# Reshaping a minibinder against RecX

The starting design is a helical, 93-residue minibinder that lays its fourth helix across the regulatory protein RecX from a Rhodospirillaceae bacterium.

Target: MNKVKSKVITEESLRKSGLWYLEKYAASAHSLRQVLNRRVLKAMLVEDLDKDTCNHWIDCIIERFTKAGLLNDSEFAQAKASSLFKKGTSTQMIRSKLFDKGISGAIIDQVIADLHEDWNNPELKAAIRFSQRKRLGPFRQLHTRSEFNQRDLATMGRAGFSYEVAQKIINAINLQELENDDGY

Starting design: DIIKKYIIRALQIESADEFEEVAKDYFKETVKSSSLSPESKMKFGDFFDEALEKALEDLAKEGGADAVVDLIFELDVVLEELEEEDEDDDDDE

In silico complex, binder last:
């Protein structure tokens, strides 16, 4: 009984953590590896652990979960991209965030293609959502729009929107003009 | 160092009352030192309440400090996820 209490981490406890995490979150293989590695690093603060042994445990867990279908990078990427798109994230930034999560280029390409199939002019829709949330361009009071024009364009550029999309948004009169435009 | 302090305390637990005390102290100190948004603090609190109740039920079945150590690590994971969600909301700054 007390032997379990004297150990902060075991291969079984890491596997249990992986299952617990996947019950609550969608994850890429890379993301789950990072979660398990974080637990190992925290355990090493209080317990002498062989890092190579722990890394081997993590490798085995990731391989087993992938073969069992518990990890699915495509499902993770679709869910993440949908969430980011609904927040007004540009497709350029969506690609970058998926790449940082260890998602392959082929899956990223498919995810972006699916956005274009599901939405008419998705980049414009994301830009509108972004500008509304940040109160840019036509979502400012009319008399302040000229003063902030260049700042608003720069803000949209940093968010990954093209100059053409940014200029269309920032110089629009109102939301209705943007929704009625055929866009790019 | 917060997590190290509380893992060490967790390994010294002898009763269910101490379990609950260590878990609550860890949660309070973690929230206080966090940069979570007010919305994320509420989500973290909701998770903590549910997770503590489940952990106390498991403790009644298994006994021992291992349940609180697992709870501490689960809270660390949820904290990280909430911080990442907050950063995703702030990316475009």
């Amino acid at each position: 009984m007390n032997k379990v209490k004297s150990k902060v981490i075991t291969e079984e406890s890491l596997r249990k953590s992986g299952l617990w995490y996947l019950e609550k979150y969608a994850a890429s293989a890379h993301s789950l590896r990072q979660v398990l590695n974080r637990r190992v690093l925290k355990a090493m603060l209080v317990e002498d652990l062989d890092k190579d042994t722990c890394n081997h445990w993590i490798d085995c867990i990731i391989e087993r979960f992938t073969k069992a279908g518990l990890l699915n990078d495509s499902e993770f990427a679709q869910a993440k991209a949908s969430s980011l798109f609904k927040k007004g994230t540009s497709t350029q930034m969506i690609r970058s965030k998926l790449f940082d999560k260890g998602i392959s280029g082929a899956i990223i390409d498919q995810v972006i293609a699916d956005l274009h199939e599901d939405w008419n002019n998705p980049e414009l829709k994301a830009a509108i959502r972004f500008s509304q949330r940040k109160r840019l361009g036509p979502f400012r009071q009319l008399h302040t729009r000229s003063e902030f024009n260049q700042r608003d364009l720069a803000t949209m550029g940093r968010a990954g929107f093209s100059y053409e999309v940014a200029q269309k948004i920032i110089n629009a009169i109102n939301l209705q003009e943007l929704e009625n435009d055929d866009g790019y | 160092d917060i997590i190290k302090k509380y893992i060490i305390r967790a390994l010294q637990i002898e009763s269910a009352d101490e379990f609950e005390e260590v878990a609550k102290d860890y949660f309070k100190e973690t929230v206080k030192s966090s940069s979570l948004s007010p919305e994320s603090k509420m989500k973290f609190g909701d998770f903590f309440d549910e997770a503590l109740e489940k952990a106390l039920e498991d403790l009644a079945k298994e006994g021992g400090a291992d349940a609180v150590v697992d709870l501490i690590f689960e809270l660390d994971v949820v904290l990280e996820e909430l911080e990442e969600e907050d950063e995703d909301d702030d990316d475009d700054e």

Binder helix 1 rests against target Val8, Lys42, Leu45 and Val46. The middle of helix 4 covers target Trp20, Tyr21 and Tyr25, while its acidic residues and the tail pair with target lysines and arginines. All structures and binding effects here are computed rather than measured.

Each round makes substitutions in the parent, the best design so far. Residues belong to the binder unless labelled as the target's.

## Round 1: Leu11→Lys

Which is predicted to bind more tightly, Leu11→Lys or the parent?

Prediction: The variant, which becomes the parent. In helix 1, lysine packs against target Val8 as leucine did, and Ile13 and Leu59 now reach target Met1. Lysine may suit a partly exposed site, offering a nonpolar stem and a water-friendly tip.

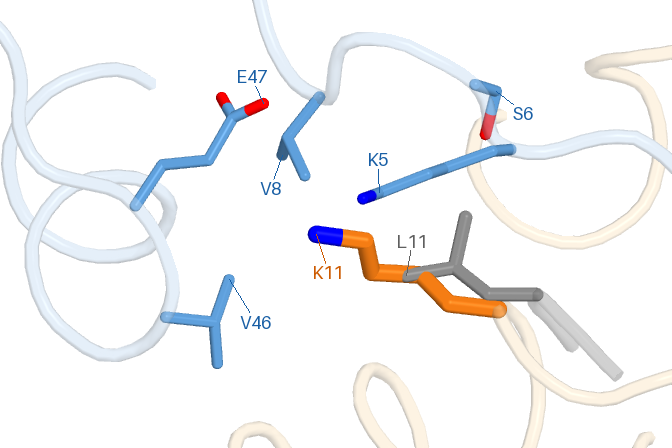
Leu11→Lys near target Val8 and Val46, with the old side chain gray, the new one orange and target residues blue. Dashes in these pictures mark polar contacts in a single prediction; the text follows the consensus of the predictions, so the two can differ.

## Round 2: Phe47→Gln/Glu81→Ser

True or false: Phe47→Gln/Glu81→Ser costs predicted binding.

Prediction: True, a great deal. In helix 3, position 47 trades packing against target Trp20 and Lys24 for a hydrogen bond to that lysine. In helix 4, Ser81 keeps target Tyr25 but loses glutamate's hydrogen bond and packing with target Tyr21. Either retreat from the aromatic patch could be responsible.

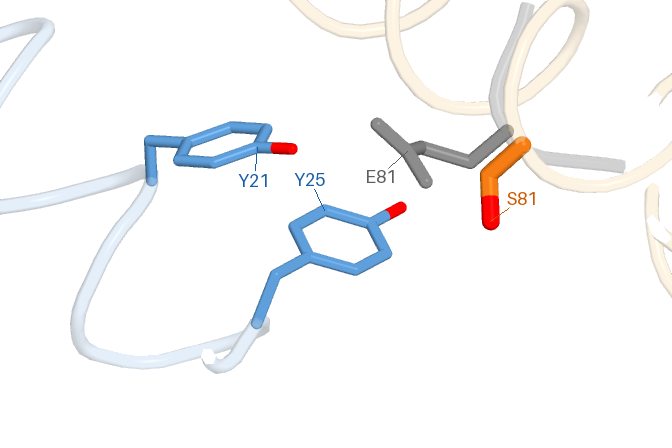
Glu81→Ser beside target Tyr21 and Tyr25.

## Round 3: Ile3→Gln/Ser15→Tyr/Val77→Tyr

Is Ile3→Gln/Ser15→Tyr/Val77→Tyr a stronger predicted binder than the parent?

Prediction: No, far weaker. The variant cannot be placed reliably. In the parent, Ile3 leans on target Lys42, loop residue Ser15 grazes target Met1, and Val77 fits against target Trp20 and Tyr21, where tyrosine may be too bulky.

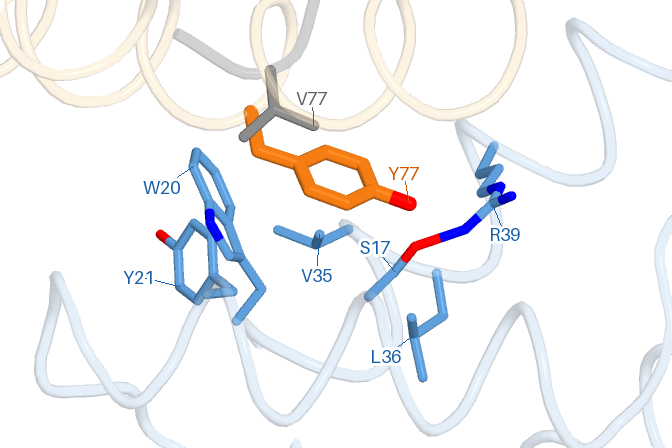
Val77→Tyr among target Trp20, Tyr21 and Arg39.

## Round 4: Ser15→Tyr/Phe47→Trp/Val69→Leu

Which should bind more tightly, Ser15→Tyr/Phe47→Trp/Val69→Leu or the parent?

Prediction: The parent. Trp47 only brushes target Trp20, whereas phenylalanine packed against it and target Lys24. Tyr15 and helix 4's Leu69 stay marginal, like their predecessors. The loss at 47 is a plausible cause, though it is not isolated.

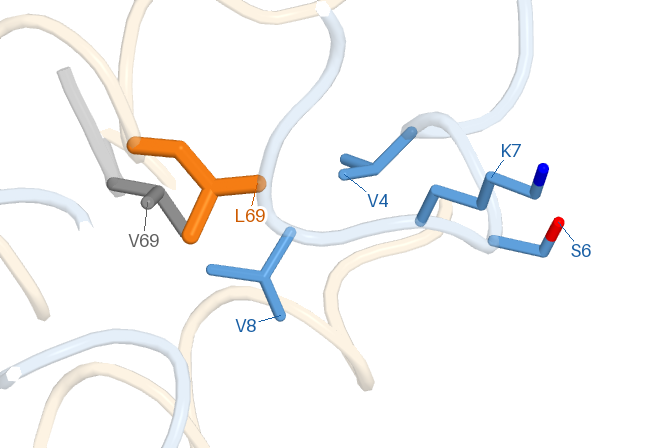
Val69→Leu near target Lys7 and Val8.

## Round 5: Val78→Phe

True or false: Val78→Phe weakens modelled binding.

Prediction: True, binding drops. This helix 4 valine packs against target Trp20, but phenylalanine merely skims target Tyr25. Phe73 also moves from target Val8 toward target Ser17, Trp20 and Val35, suggesting that the larger ring disturbs the helix's fit.

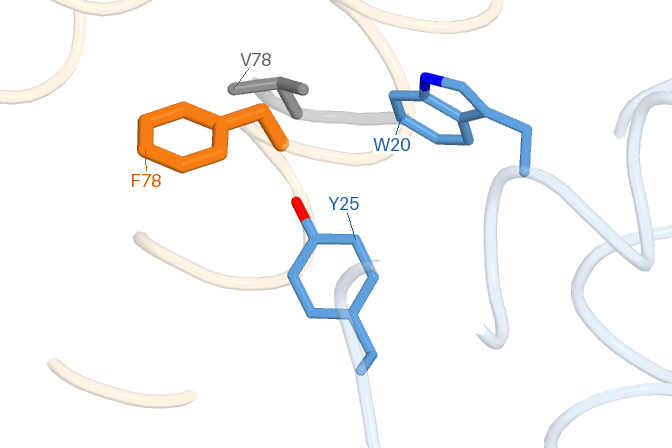
Val78→Phe beside target Trp20 and Tyr25.

## Round 6: Glu74→Lys/Asp76→Asn/Asp88→Asn

Is Glu74→Lys/Asp76→Asn/Asp88→Asn expected to bind more strongly than the parent?

Prediction: No, much more weakly. No dependable pose emerges. In the parent's helix 4, Glu74 lies against target Trp20, while Asp76 and Asp88 form salt bridges with target Arg38 and Lys97. Neutralizing two acids and reversing a third probably suits this basic surface poorly.

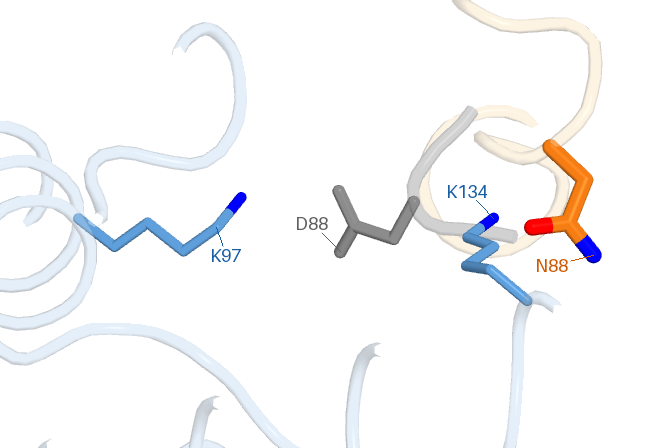
Asp88→Asn near target Lys97 and Lys134, with the variant overlaid on the parent's pose.

## Round 7: Leu52→Ile/Asp70→Asn/Glu74→Asn

Compare Leu52→Ile/Asp70→Asn/Glu74→Asn with the parent: which has tighter predicted binding?

Prediction: The variant, so all three substitutions carry forward. Position 70 in helix 4 swaps its salt bridge with target Arg39 for a hydrogen bond, and Asn74 stays against target Trp20. Position 52 in helix 3 makes no lasting contact either way. A neutral amide may sit better beside tryptophan, but the contacts do not settle the cause.

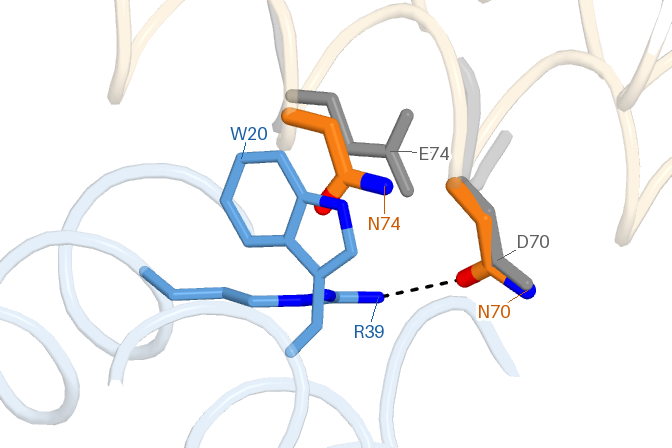
Asp70→Asn/Glu74→Asn with target Trp20 and Arg39.

## Round 8: Ile3→Val/Val78→Phe

True or false: Ile3→Val/Val78→Phe gives up some computed binding.

Prediction: True, it is weaker. The shorter Val3 scarcely reaches target Lys42. Phe78 now packs against target Trp20, Tyr21, Lys24 and Tyr25, where this parent's valine makes only light contact, but Phe47 and Val77 lose their packing with target Trp20. The ring may gain its place at their expense.

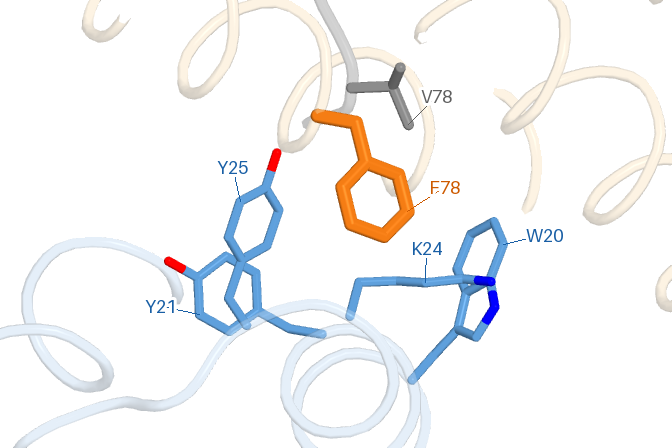
Val78→Phe among target Trp20, Tyr21, Lys24 and Tyr25.

## Round 9: Ile7→Ala/Gly64→Val/Glu81→Ala

Does Ile7→Ala/Gly64→Val/Glu81→Ala improve predicted binding?

Prediction: No, it is far weaker. Its placement is uncertain. Alanines truncate Ile7, which meets target Val46, and Glu81, which engages target Tyr21 and Tyr25. Gly64 has no stable target contact, though valine might strain helix 4. The result echoes round 2 without isolating Glu81.

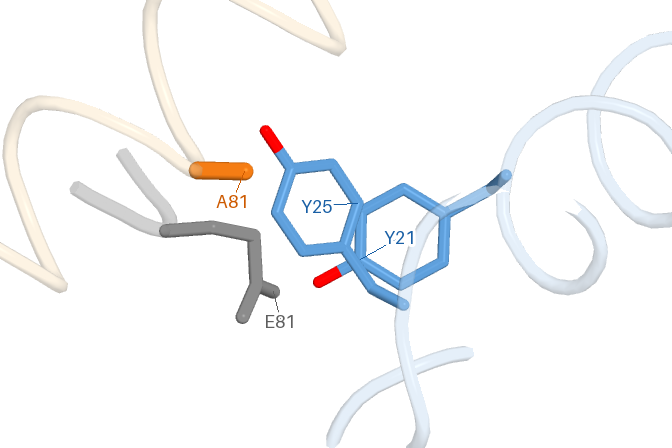
Glu81→Ala beside target Tyr21 and Tyr25.

## Round 10: Lys4→Glu/Ser15→Ile/Asp89→Gln

Which is modelled to hold RecX more tightly, Lys4→Glu/Ser15→Ile/Asp89→Gln or the parent?

Prediction: The parent, by far. Position 4 still packs against target Leu45 and Val46, and position 15 loses only a glancing contact. Gln89, late in helix 4, gives up a salt bridge to target Lys87 and a backbone hydrogen bond with target Arg133. Asp76 and Glu80 also lose their bridges to target Arg38, so weaker charge pairing probably contributes.

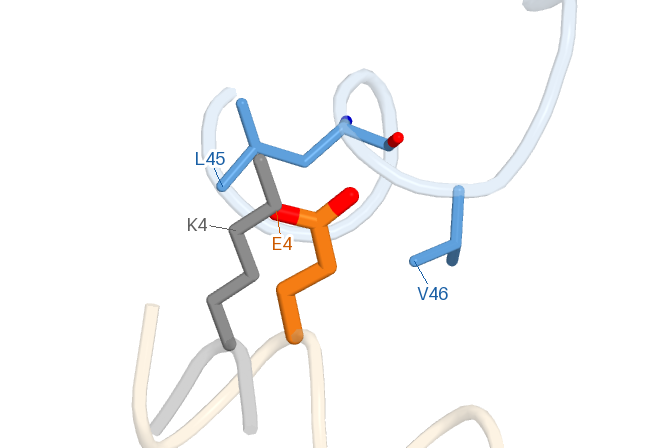
Lys4→Glu beside target Leu45 and Val46.

## Round 11: Asp66→Thr/Glu93→Gln

True or false: Asp66→Thr/Glu93→Gln costs predicted binding.

Prediction: False; it gains binding and becomes the parent. Early in helix 4, position 66 exchanges a hydrogen bond with target Ser6 for a light touch on target Val8. The terminal residue, formerly grazing target Arg158, now packs against target Met93. The pose shifts, bringing Ile7 onto target Lys42 and Leu45, and Lys11 onto target Val46. This reseating may explain the gain.

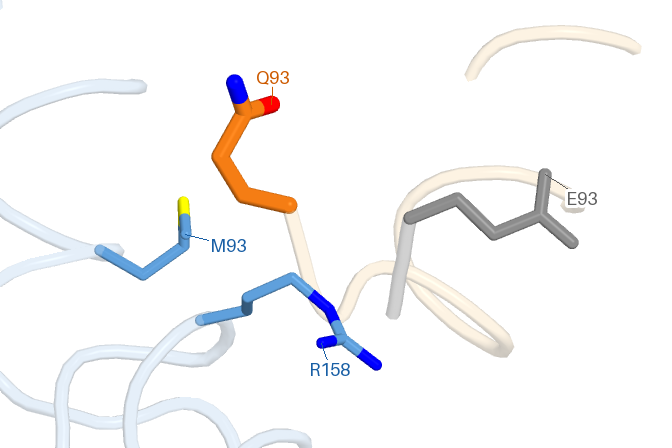
Glu93→Gln with target Met93 and Arg158.

## Round 12: Lys4→Leu/Thr66→Trp/Asp89→Glu

Is Lys4→Leu/Thr66→Trp/Asp89→Glu a stronger predicted binder than the parent?

Prediction: No, much weaker. Leu4 keeps target Leu45, and Trp66 meets target Val8 more fully than threonine. However, Glu89 loses the bridge to target Lys87 despite keeping its charge, and Ile7 leaves target Lys42 and Leu45. Side-chain length may matter alongside charge at 89.

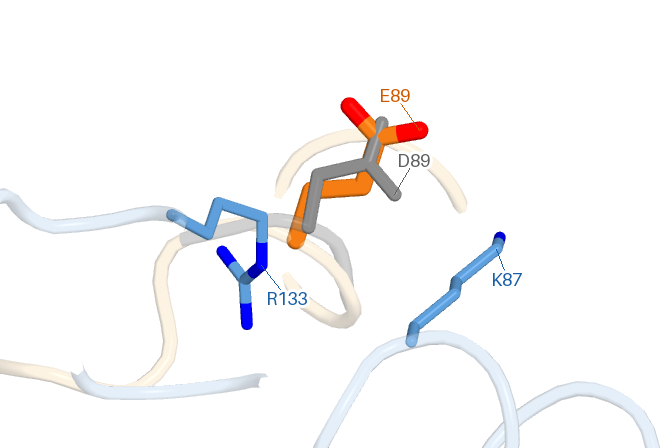
Asp89→Glu near target Lys87 and Arg133.

## Round 13: Ile3→Tyr/Val69→Trp/Asp89→Glu

Which has the higher computed affinity, Ile3→Tyr/Val69→Trp/Asp89→Glu or the parent?

Prediction: The parent, by a wide margin. Tyr3 retains target Lys42. The parent's Val69 nestles among target Val8, Lys42, Ala43 and Val46; tryptophan trades the last for target Arg39 and may crowd helix 1, which loses packing. Glu89 again misses target Lys87.

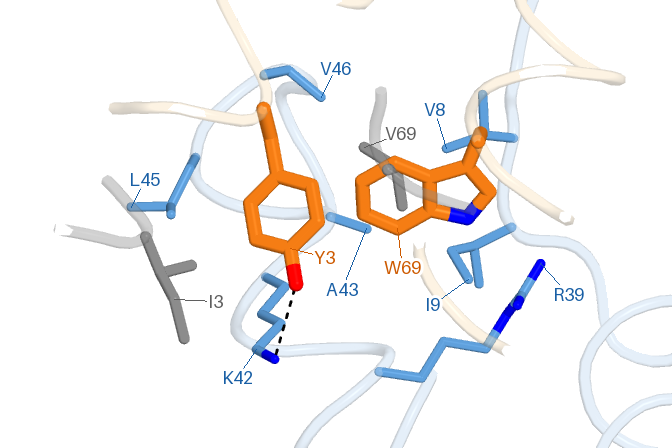
Ile3→Tyr/Val69→Trp around target Val8, Arg39, Lys42 and Val46.

## Round 14: Ile3→Trp/Asn70→Trp

True or false: Ile3→Trp/Asn70→Trp reduces modelled binding.

Prediction: True, sharply. Trp3 keeps target Lys42 and adds target Leu45. Trp70 abandons the hydrogen bond to target Arg39 for one to target Ser17, and packs against target Ser13 and Trp20. The pose shifts and Lys4 and Ile7 change partners, suggesting that the bulk unseats the binder.

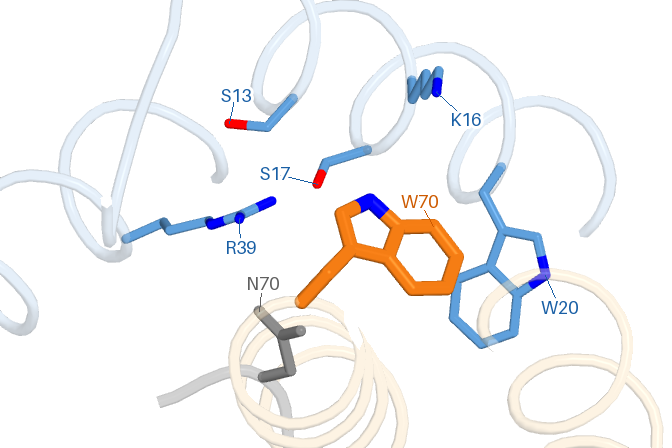
Asn70→Trp among target Ser13, Ser17, Trp20 and Arg39.

## Round 15: Ala65→Gly

Is Ala65→Gly expected to bind more strongly than the parent?

Prediction: No, far more weakly. Alanine's methyl group, early in helix 4, packs against target Val46. Glycine loses that contact, and the pose shifts, rearranging helix 1's contacts. Both the missing methyl and glycine's tendency to loosen helices could contribute.

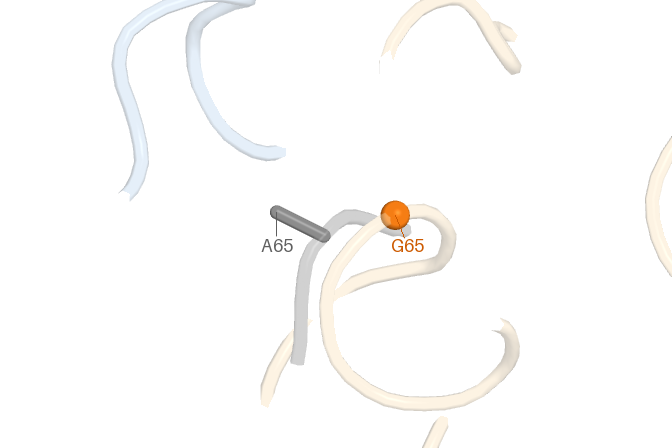
Ala65→Gly with the parent overlaid on the new pose and no target residue near enough to draw.

## Round 16: Val69→Met

Which is predicted to bind more tightly, Val69→Met or the parent?

Prediction: The parent. Methionine keeps target Val8 and Val46 but loses valine's packing with target Lys42 and Ala43, and Ala65 slips off target Val46. A compact, branched side chain appears to fit better.

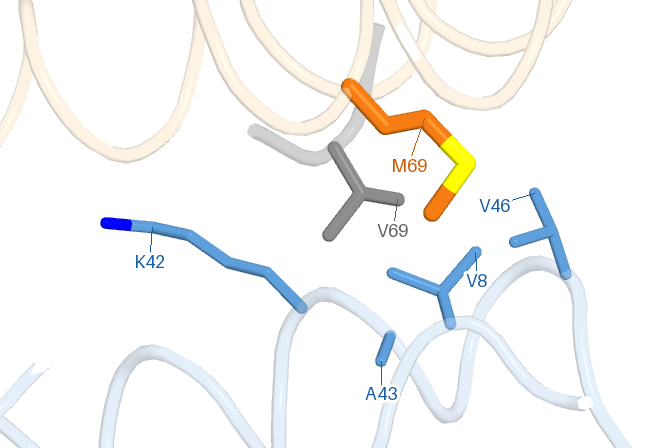
Val69→Met among target Val8, Lys42, Ala43 and Val46.

## The final design

The best design comes from round 11. It carries Leu11→Lys/Leu52→Ile/Asp66→Thr/Asp70→Asn/Glu74→Asn/Glu93→Gln and is predicted to bind far better than the start, with a confidently modelled interface.

Final sequence: DIIKKYIIRAKQIESADEFEEVAKDYFKETVKSSSLSPESKMKFGDFFDEAIEKALEDLAKEGGATAVVNLIFNLDVVLEELEEEDEDDDDDQ

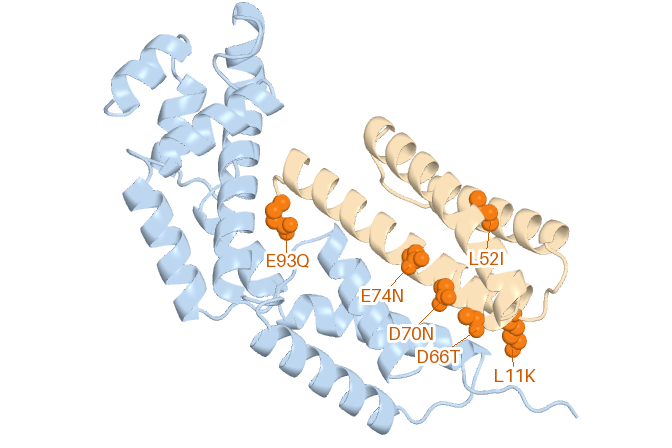
The final complex, with the target pale blue, the binder pale orange and substituted side chains as orange spheres.

## What RecX wants from a binder

The predictions favor a closely seated helix 4. Small, nonpolar Ala65 and Val69 fit around target Val46, each supported by a single substitution, while Ile3, Lys4, Ile7 and Lys11 pack alongside. Phe47, Phe73, Asn74 and Val77 cover target Trp20, and Glu81 supplies the reach to hydrogen-bond with target Tyr21.

They also favor well-placed acids: Asp76 and Glu80 for target Arg38, and Glu84, Asp88, Asp89 and Asp90 for target lysines. Neutral polar residues serve at 66, 70, 74 and 93, although the evidence on charge comes from combined substitutions.

The predictions argue against glycine at 65, longer side chains at 69 and phenylalanine at 78. Less directly, they discourage large aromatics at 70 or 77, shortening Glu81, replacing Asp89 and stripping the charge from Asp76 and Asp88.